A binder for this site on the head decoration protein from Alphaproteobacteria faces a mixed chemical problem. Greasy leucine, isoleucine and phenylalanine side chains lie among acidic and basic ones, spread over loops, strands and a stretch of helix. Covering nonpolar surface is generally favorable, but stripping water from the charges beside it has a cost.

The target sequence: MGIVFQEGRHAGEFLVSEGNGNIARETGTIKAGVGHLEAGAVLGQITADKTFVPVNPDATDGSQTAKAILFAGVNATTTAQRATLMVRLCEVNAEALVWPSGTTGAEIAAALAQLADHFIIAR

The starting binder, a nanobody (VHH): QVQLQESGGGLVQAGGSLRLSCAGSGRTLSDYYMAWFRQAPGKEREFVSSISSGSGTTVYRDSVKGRFTIARDNAANAVYLQMNSLKPEDTAVYYCAAIPLPGFNVYWGQGTQVTVSS

Predicted starting complex, target first:
């Protein structure tokens, strides 16, 4: 029996360009319990505790609004994880972004518009 | 090519207010995503606030929400940062940035010093 390697998404694979001067990225906290997130995951922020989770268009806790994109994969199954987030001033490959299962095309379009308010532009 | 000139910095006591101005020349600023960044000695430049070119949507660093207001004045070809309830930790050189698409070649001003004494 051989080892099956499932190649995961590489850090920053979705990134086309970013503003010079190290101004596009910040460190944020991924909420404990969200599981394994891949590079390119689109995130919203919980208003109450400022943690990031996969964007959830049906939520009312702040996470319904797309605000960031995960730079490199993390495993936040049991503990919260500090992570590098793309938070502004970058171009991204729309096809390389990662969405929660069942996210509709209309929900994707709305989230991309929300990211554009931070000058995160999907192409 | 756009050129940016910041003004309005100075020395102010904690709790005071300042209004920073960023005047544009060479190009109209209404076409640009405009932002303020700041840099304290020994620290990296950090985001403060931004205003989009189209919708005028504003974004603020959490530590300045409710205290700072960014505004665009297209007639004056300028953006402003109204800074209220200033704290010593707001002390920094404040930079205006104009960000075009595509390519994200940021145009920076030369900065204006803000010093907040306790």
């Amino acid at each position: 029996m051989g080892i099956v390697f499932q190649e995961g998404r590489h850090a920053g694979e979705f990134l086309v360009s970013e503003g010079n001067g190290n101004i596009a990225r910040e460190t944020g906290t991924i909420k404990a319990g969200v599981g394994h997130l891949e590079a390119g995951a689109v995130l919203g922020q919980i208003t109450a505790d400022k943690t990031f989770v996969p964007v959830n268009p049906d939520a009312t806790d702040g996470s319904q609004t797309a605000k960031a994109i995960l730079f490199a994969g993390v495993n936040a199954t049991t503990t919260a994880q500090r992570a590098t987030l793309m938070v502004r001033l970058c171009e991204v490959n729309a096809e390389a972004l990662v969405w929660p299962s069942g996210t509709t095309g209309a929900e994707i379009a709305a989230a991309l518009a929300q990211l554009a308010d931070h000058f995160i532009i999907a192409r | 090519q756009v050129q940016l000139q910041e003004s309005g910095g100075g020395l102010v006591q904690a709790g005071g207010s300042l209004r920073l101005s960023c005047a544009g020349s060479g190009r109209t600023l209404s076409d640009y995503y405009m932002a303020w960044f700041r840099q304290a000695p020994g620290k990296e430049r950090e985001f403060v606030s931004s205003i989009s070119s189209g919708s005028g949507t504003t974004v603020y660093r959490d530590s300045v929400k409710g205290r700072f207001t960014i505004a665009r004045d297209n007639a004056a070809n300028a953006v402003y940062l109204q800074m209220n309830s200033l704290k010593p930790e707001d002390t920094a050189v404040y930079y205006c940035a104009a960000i075009p698409l595509p390519g994200f070649n940021v145009y920076w001003g030369q900065g204006t010093q803000v010093t907040v004494s306790s």

Every structure and binding verdict here comes from computation, not experiment. Residues are numbered sequentially along each chain, not by an antibody scheme. Swaps are always in the binder, and each mutant is built from and compared with the baseline, the best design so far.

In the starting model, the binder's CDR1 and CDR3 loops gather around target Leu89 and Phe119, while CDR2 meets the target helix at Asp117 and His118. The framework reaches target Ile23, Lys50 and Arg88.

## Mutant 1: Ile99Leu/Val106Thr

The CDR3 pair Ile99Leu/Val106Thr ranks about level with the starting design, which remains the baseline. Leucine covers target Leu89 and Phe119 as isoleucine does, and threonine hydrogen-bonds to target Asn20, where valine has a backbone hydrogen bond. Binder Phe104 loses touch with target Glu18. Both swaps roughly preserve size, which may be why so little changes.

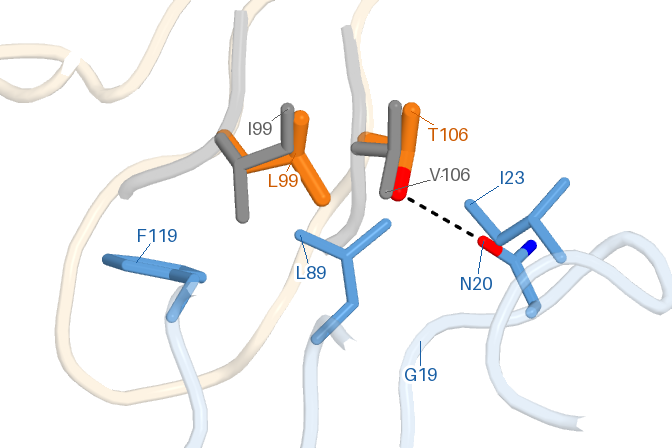
Ile99Leu/Val106Thr near target Asn20, Leu89 and Phe119, with old side chains in gray, new ones in orange and target residues in blue. Each close-up shows one of several predicted models, with close polar atoms joined by dashes; the text follows the consensus of the predictions, so the two can differ.

## Mutant 2: Tyr33Glu

Tyr33Glu, in CDR1, is predicted to impair binding. The tyrosine rests against target Leu89 and Phe119, whereas the mutant cannot be placed reliably on the target. A charged carboxylate is probably a poor substitute for a ring beside these nonpolar residues.

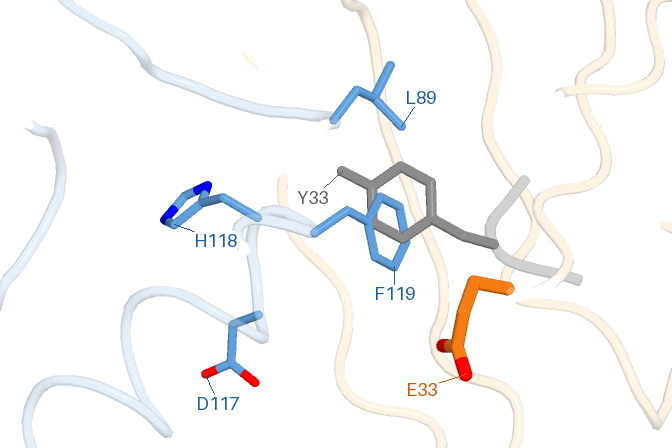
Tyr33Glu with target Leu89, Asp117, His118 and Phe119.

## Mutant 3: Val106Met

Computed binding goes down with Val106Met in CDR3. Valine has its backbone hydrogen bond to target Asn20, but the methionine model is too uncertain to read contacts from. Since threonine was tolerated as part of a pair, the longer side chain may be the trouble.

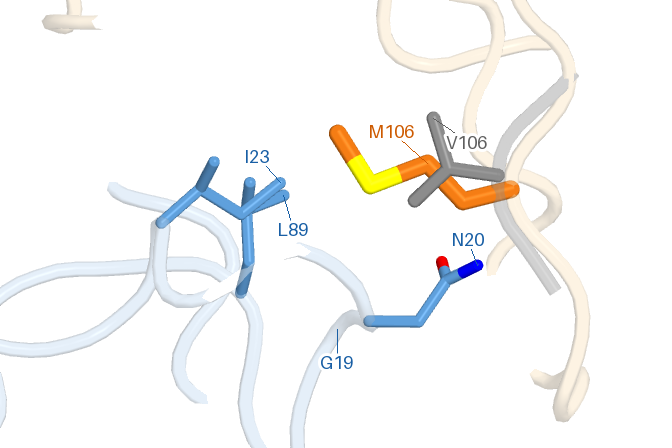
Val106Met laid onto the earlier design's pose, beside target Gly19, Asn20, Ile23 and Leu89.

## Mutant 4: Leu101Tyr

Leu101Tyr comes out far ahead in the prediction and becomes the baseline. Leucine at this CDR3 position touches only target Phe119. Tyrosine keeps that contact, extends to target Ile121 and Glu91 on the strands, and hydrogen-bonds to the glutamate. A broad ring with a polar tip seems well suited to a place where greasy surface borders a charge.

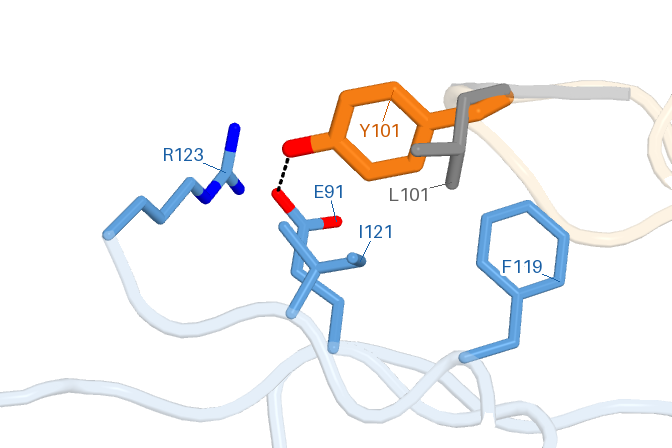
Leu101Tyr among target Glu91, Phe119, Ile121 and Arg123.

## Mutant 5: Ile99Leu/Gly103Asp

Ile99Leu/Gly103Asp, both in CDR3, ranks worse. Leucine again lies against target Leu89 and Phe119, and aspartate grazes Phe119 where glycine has no lasting contact. Binder Tyr101 loses its hold on target Glu91, although binder Ser55 and Thr57 gain hydrogen bonds to target Asp117. The added charge or lost glycine flexibility may unsettle the loop, but neither swap is tested alone.

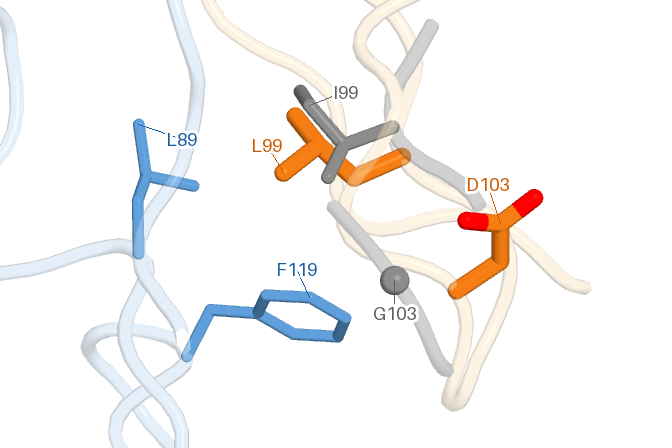
Ile99Leu/Gly103Asp with target Leu89 and Phe119.

## Mutant 6: Tyr101Ile

With Tyr101Ile, computed binding drops sharply. Tyrosine spans target Glu91, Phe119 and Ile121, while the isoleucine mutant yields no trustworthy arrangement of the complex. A short, branched side chain presumably cannot match the ring's reach, and it has no hydroxyl to offer.

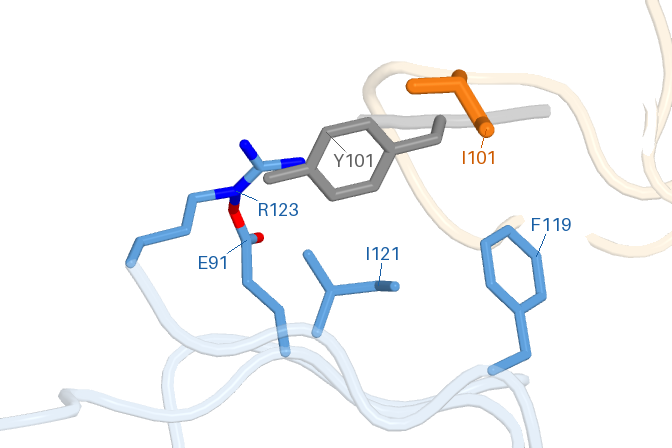
Tyr101Ile alongside target Glu91, Phe119, Ile121 and Arg123.

## Mutant 7: Ile99Gln

Ile99Gln comes out behind in the prediction. Glutamine still meets target Leu89 and Phe119, but contacts shift along CDR3: binder Tyr101 lets go of target Glu91 and Phe119, while binder Pro102 picks up target Glu91 and Ile121. A polar amide may be costly to bury here, and it appears to disturb its neighbors.

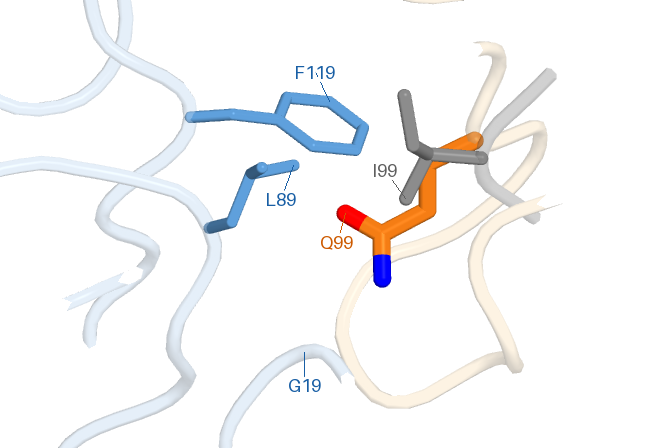
Ile99Gln near target Gly19, Leu89 and Phe119.

## Mutant 8: Tyr33Thr/Asn105Thr

The combination Tyr33Thr/Asn105Thr ranks far worse. Threonine at 33 keeps target Phe119 but no longer reaches Leu89, and CDR3 position 105 only brushes target Asn20 with either side chain. The missing ring is the likelier cause, though the pair cannot establish that.

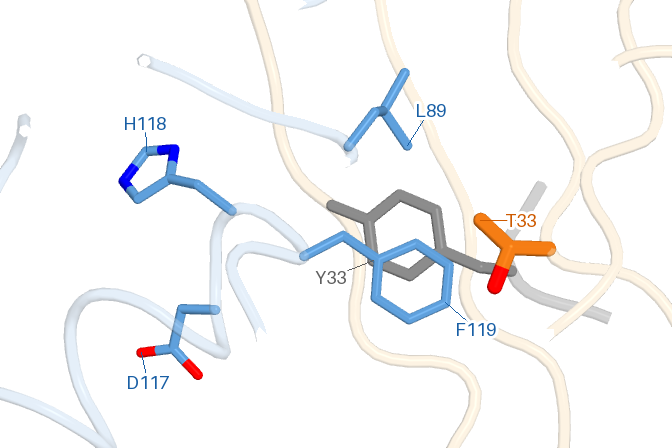
The Tyr33Thr swap with target Leu89, Asp117, His118 and Phe119.

## Mutant 9: Tyr33Asn

On its own, Tyr33Asn is predicted to impair binding severely. Like threonine, asparagine retains target Phe119 and loses Leu89. Binder Val59 also parts from target His118, and binder Tyr101 from target Phe119. New contacts from binder Phe37 and Ser50 do not compensate, suggesting that a large side chain at 33 supports the surrounding interface too.

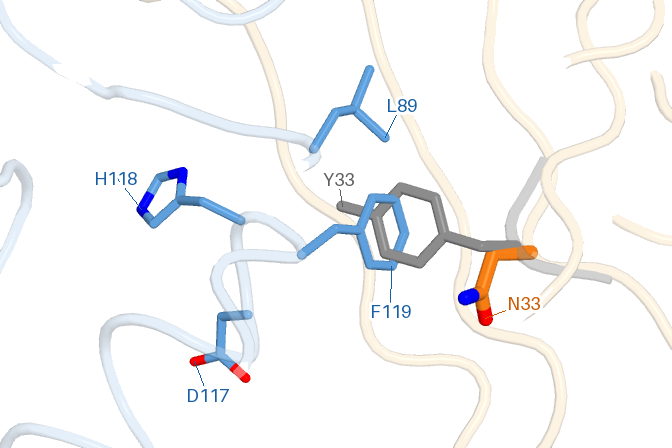
Tyr33Asn beside target Leu89, Asp117, His118 and Phe119.

## Mutant 10: Tyr33Trp

Computed binding goes up with Tyr33Trp, which joins Tyr101 in the baseline. Tryptophan has the same partners as tyrosine, target Leu89 and Phe119, so the contacts alone do not explain the gain. Its larger ring system plausibly covers them more fully, in keeping with the poor showing of smaller, polar residues here.

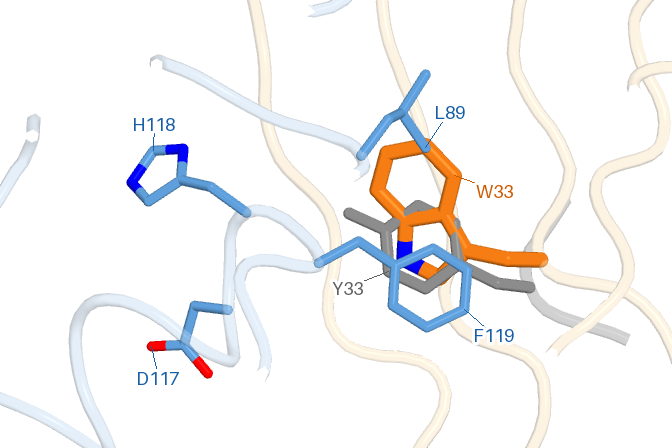
Tyr33Trp with target Leu89, Asp117, His118 and Phe119.

## Mutant 11: Val59Ala/Asn105Leu

Val59Ala/Asn105Leu ranks worse than the new baseline. In CDR2, valine sits against target His118, which the shorter alanine hardly reaches. In CDR3, leucine gives up asparagine's faint contact with target Asn20. Either loss could contribute.

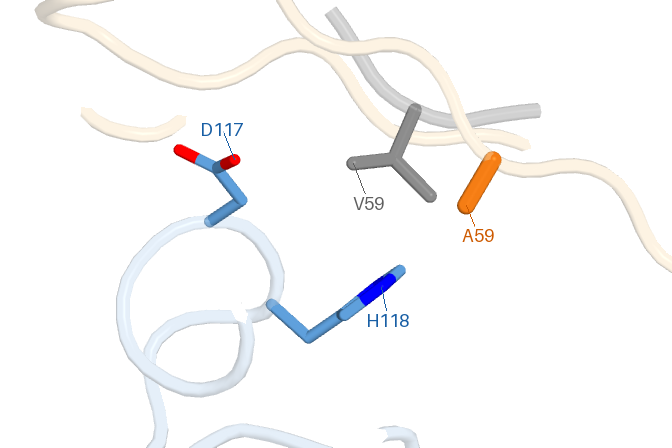
The Val59Ala swap next to target Asp117 and His118.

## Mutant 12: Gly54Phe/Ile99Val

Gly54Phe/Ile99Val is predicted to improve binding, and both swaps are carried forward. Glycine in CDR2 has no stable partner, whereas phenylalanine lies across target Ala116, Phe119 and Ile121. Valine preserves isoleucine's contacts with target Leu89 and Phe119.

Binder Ser52 now hydrogen-bonds to target Asp117, and binder Trp33 to that residue's backbone, while the bond from binder Val106 to target Asn20 disappears. Extra nonpolar coverage by the new ring is an appealing explanation, but the gain belongs to the pair.

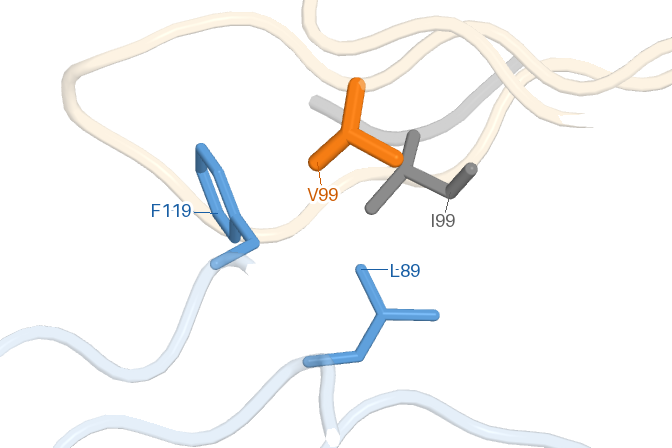
The Ile99Val swap with target Leu89 and Phe119.

## Mutant 13: Tyr101Ser

Tyr101Ser falls behind in the prediction. In this baseline, tyrosine leans on target Phe119 and Ile121 without its earlier bond to Glu91. Serine only skims Phe119, and binder Phe104 trades target Ile121 for Glu18 and Gly19. A hydroxyl without the ring is apparently not enough.

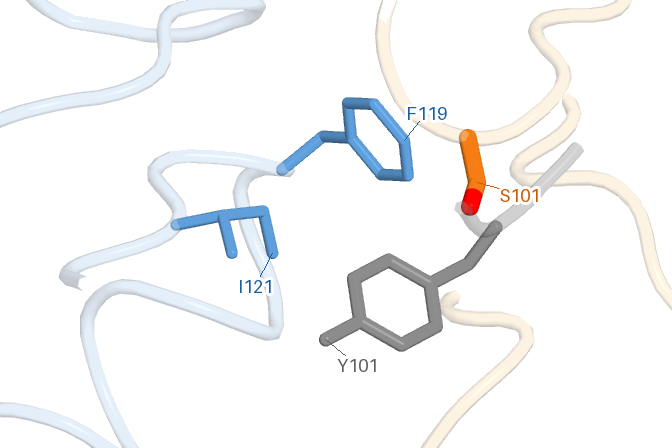
Tyr101Ser near target Phe119 and Ile121.

## Mutant 14: Pro100Lys/Pro102Ser

Computed binding is essentially unchanged by Pro100Lys/Pro102Ser, so the baseline keeps both CDR3 prolines. Before and after, position 100 just grazes target Phe119 and position 102 has no consistent contact, which may explain the tolerance. Elsewhere, binder Glu44 gains a hydrogen bond to target Asn22, and binder Phe54 slips off target Phe119.

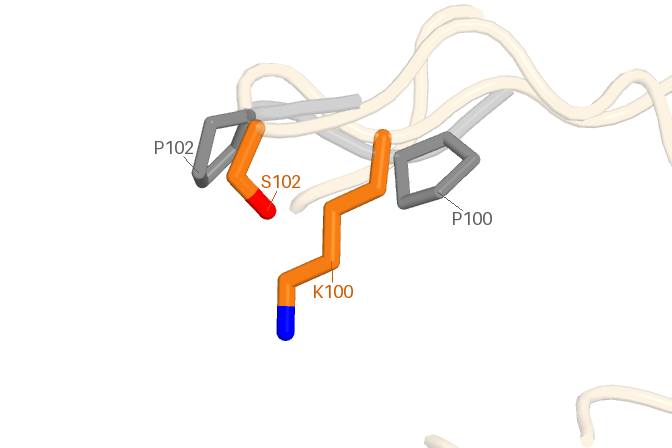
Pro100Lys/Pro102Ser, with no target residue close enough to draw.

## Mutant 15: Trp33Tyr/Tyr101Ile

Trp33Tyr/Tyr101Ile comes out far behind in the prediction. Tyrosine at 33 holds target Leu89 and Phe119 but lacks tryptophan's contact with His118 and its bond to the Asp117 backbone. Isoleucine at 101 keeps target Phe119 and loses Ile121. The earlier single swaps at these positions suggest that both changes hurt.

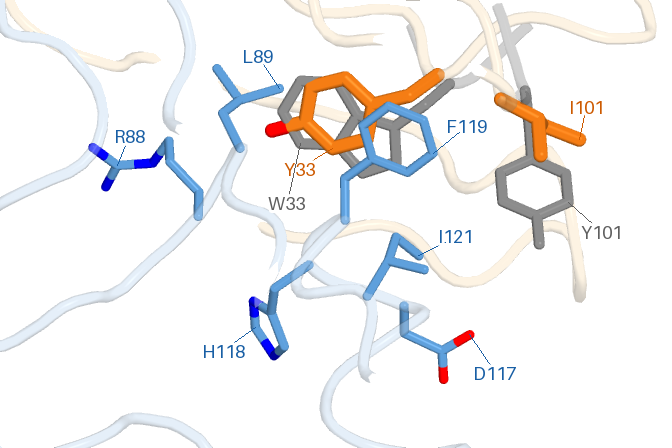
Trp33Tyr/Tyr101Ile among target Leu89, Asp117, His118, Phe119 and Ile121.

## Mutant 16: Ser53Glu

The CDR2 swap Ser53Glu ranks much worse. Serine has no regular partner, and glutamate forms a salt bridge with target Arg123. However, the binder shifts on the target, and its Trp33 and Ser52 lose their hydrogen bonds to target Asp117. The new charge pair seems to come at the expense of a better overall fit.

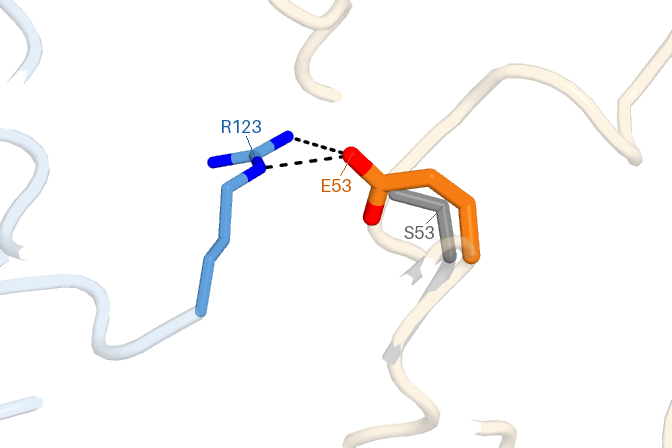
Ser53Glu and target Arg123, with the old binder laid onto the new pose.

## Mutant 17: Pro100Lys

Pro100Lys alone makes no real difference to the ranking and is not kept. Lysine, like proline, has only glancing contact with target Phe119, so this side chain probably contributes little to the interface.

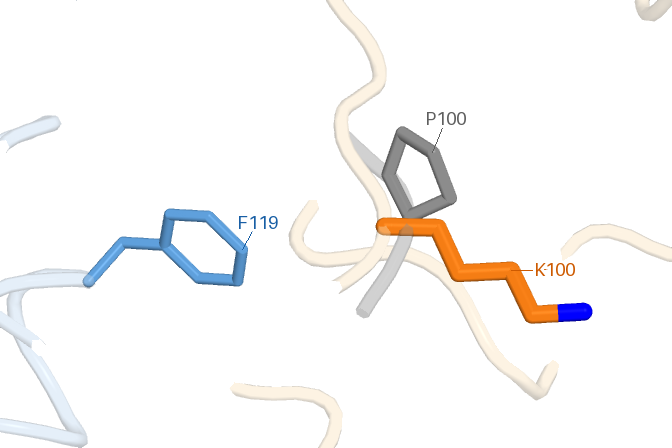
Pro100Lys beside target Phe119.

## Mutant 18: Phe54Asp

Computed binding goes down steeply with Phe54Asp. The ring's contacts with target Ala116, Phe119 and Ile121 vanish, and aspartate finds no steady replacement. Binder Trp33 and Ser52 lose their bonds to target Asp117, although binder Tyr101 regains its bond to target Glu91. Lost packing and repulsion from Asp117 could both matter, so this does not show what phenylalanine alone adds over glycine.

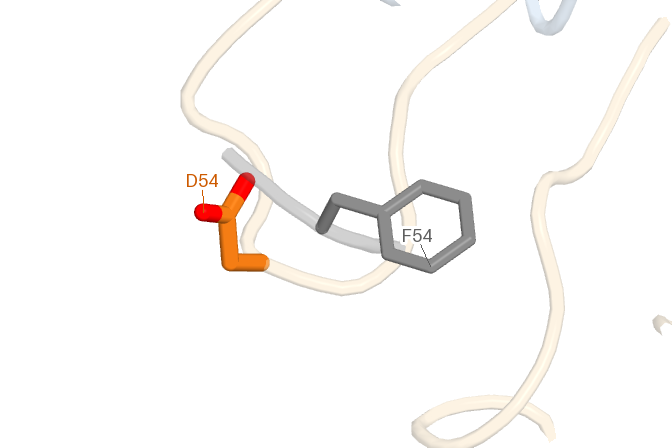
Phe54Asp, with the old binder laid onto the new pose and no target residue near enough to draw.

## The resulting design

The best design overall carries Tyr33Trp/Gly54Phe/Ile99Val/Leu101Tyr. It ranks far better than the start, and its interface is predicted with confidence.

Its sequence: QVQLQESGGGLVQAGGSLRLSCAGSGRTLSDYWMAWFRQAPGKEREFVSSISSFSGTTVYRDSVKGRFTIARDNAANAVYLQMNSLKPEDTAVYYCAAVPYPGFNVYWGQGTQVTVSS

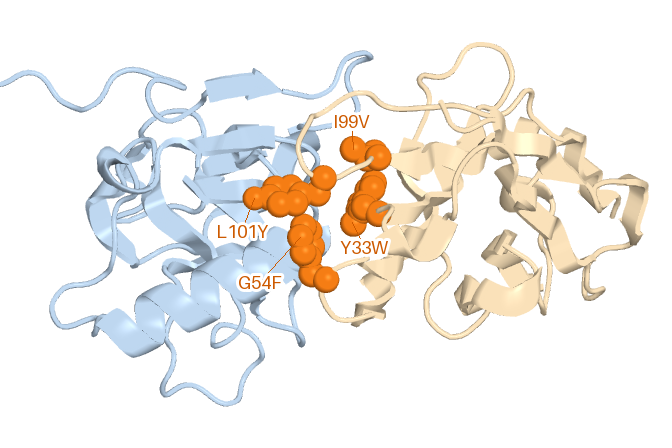
The whole final complex, with the target in pale blue, the binder in pale orange and side chains that differ from the start as orange spheres.

## What this target wants

The predictions favor aromatic side chains clustered around target Phe119 and extending to Leu89 and Ile121. The clearest evidence is for binder Trp33 and Tyr101, each supported by a single swap. Binder Phe54 adds coverage but arrives in a pair, and Phe104 makes broad contact but is never varied. Position 99 appears to suit a branched, nonpolar residue.

Around that center, the favored model has small hydroxyl residues, binder Ser52, Ser55 and Thr57, hydrogen-bonding to target Asp117, with binder Val59 against target His118. Framework Phe37, Phe47 and Trp108 between them cover target Ile23 and Arg88, and binder Asp62 meets target Lys50, though these framework positions go untested. Binder positions 100 and 102 tolerate the swaps tried.

The predictions argue against giving up the rings at binder positions 33 and 101, and against glutamine at 99 or methionine at 106. They also disfavor acidic residues at 53 and 54, where even a new salt bridge or hydrogen bond comes with a loosened hold on target Asp117 in the model.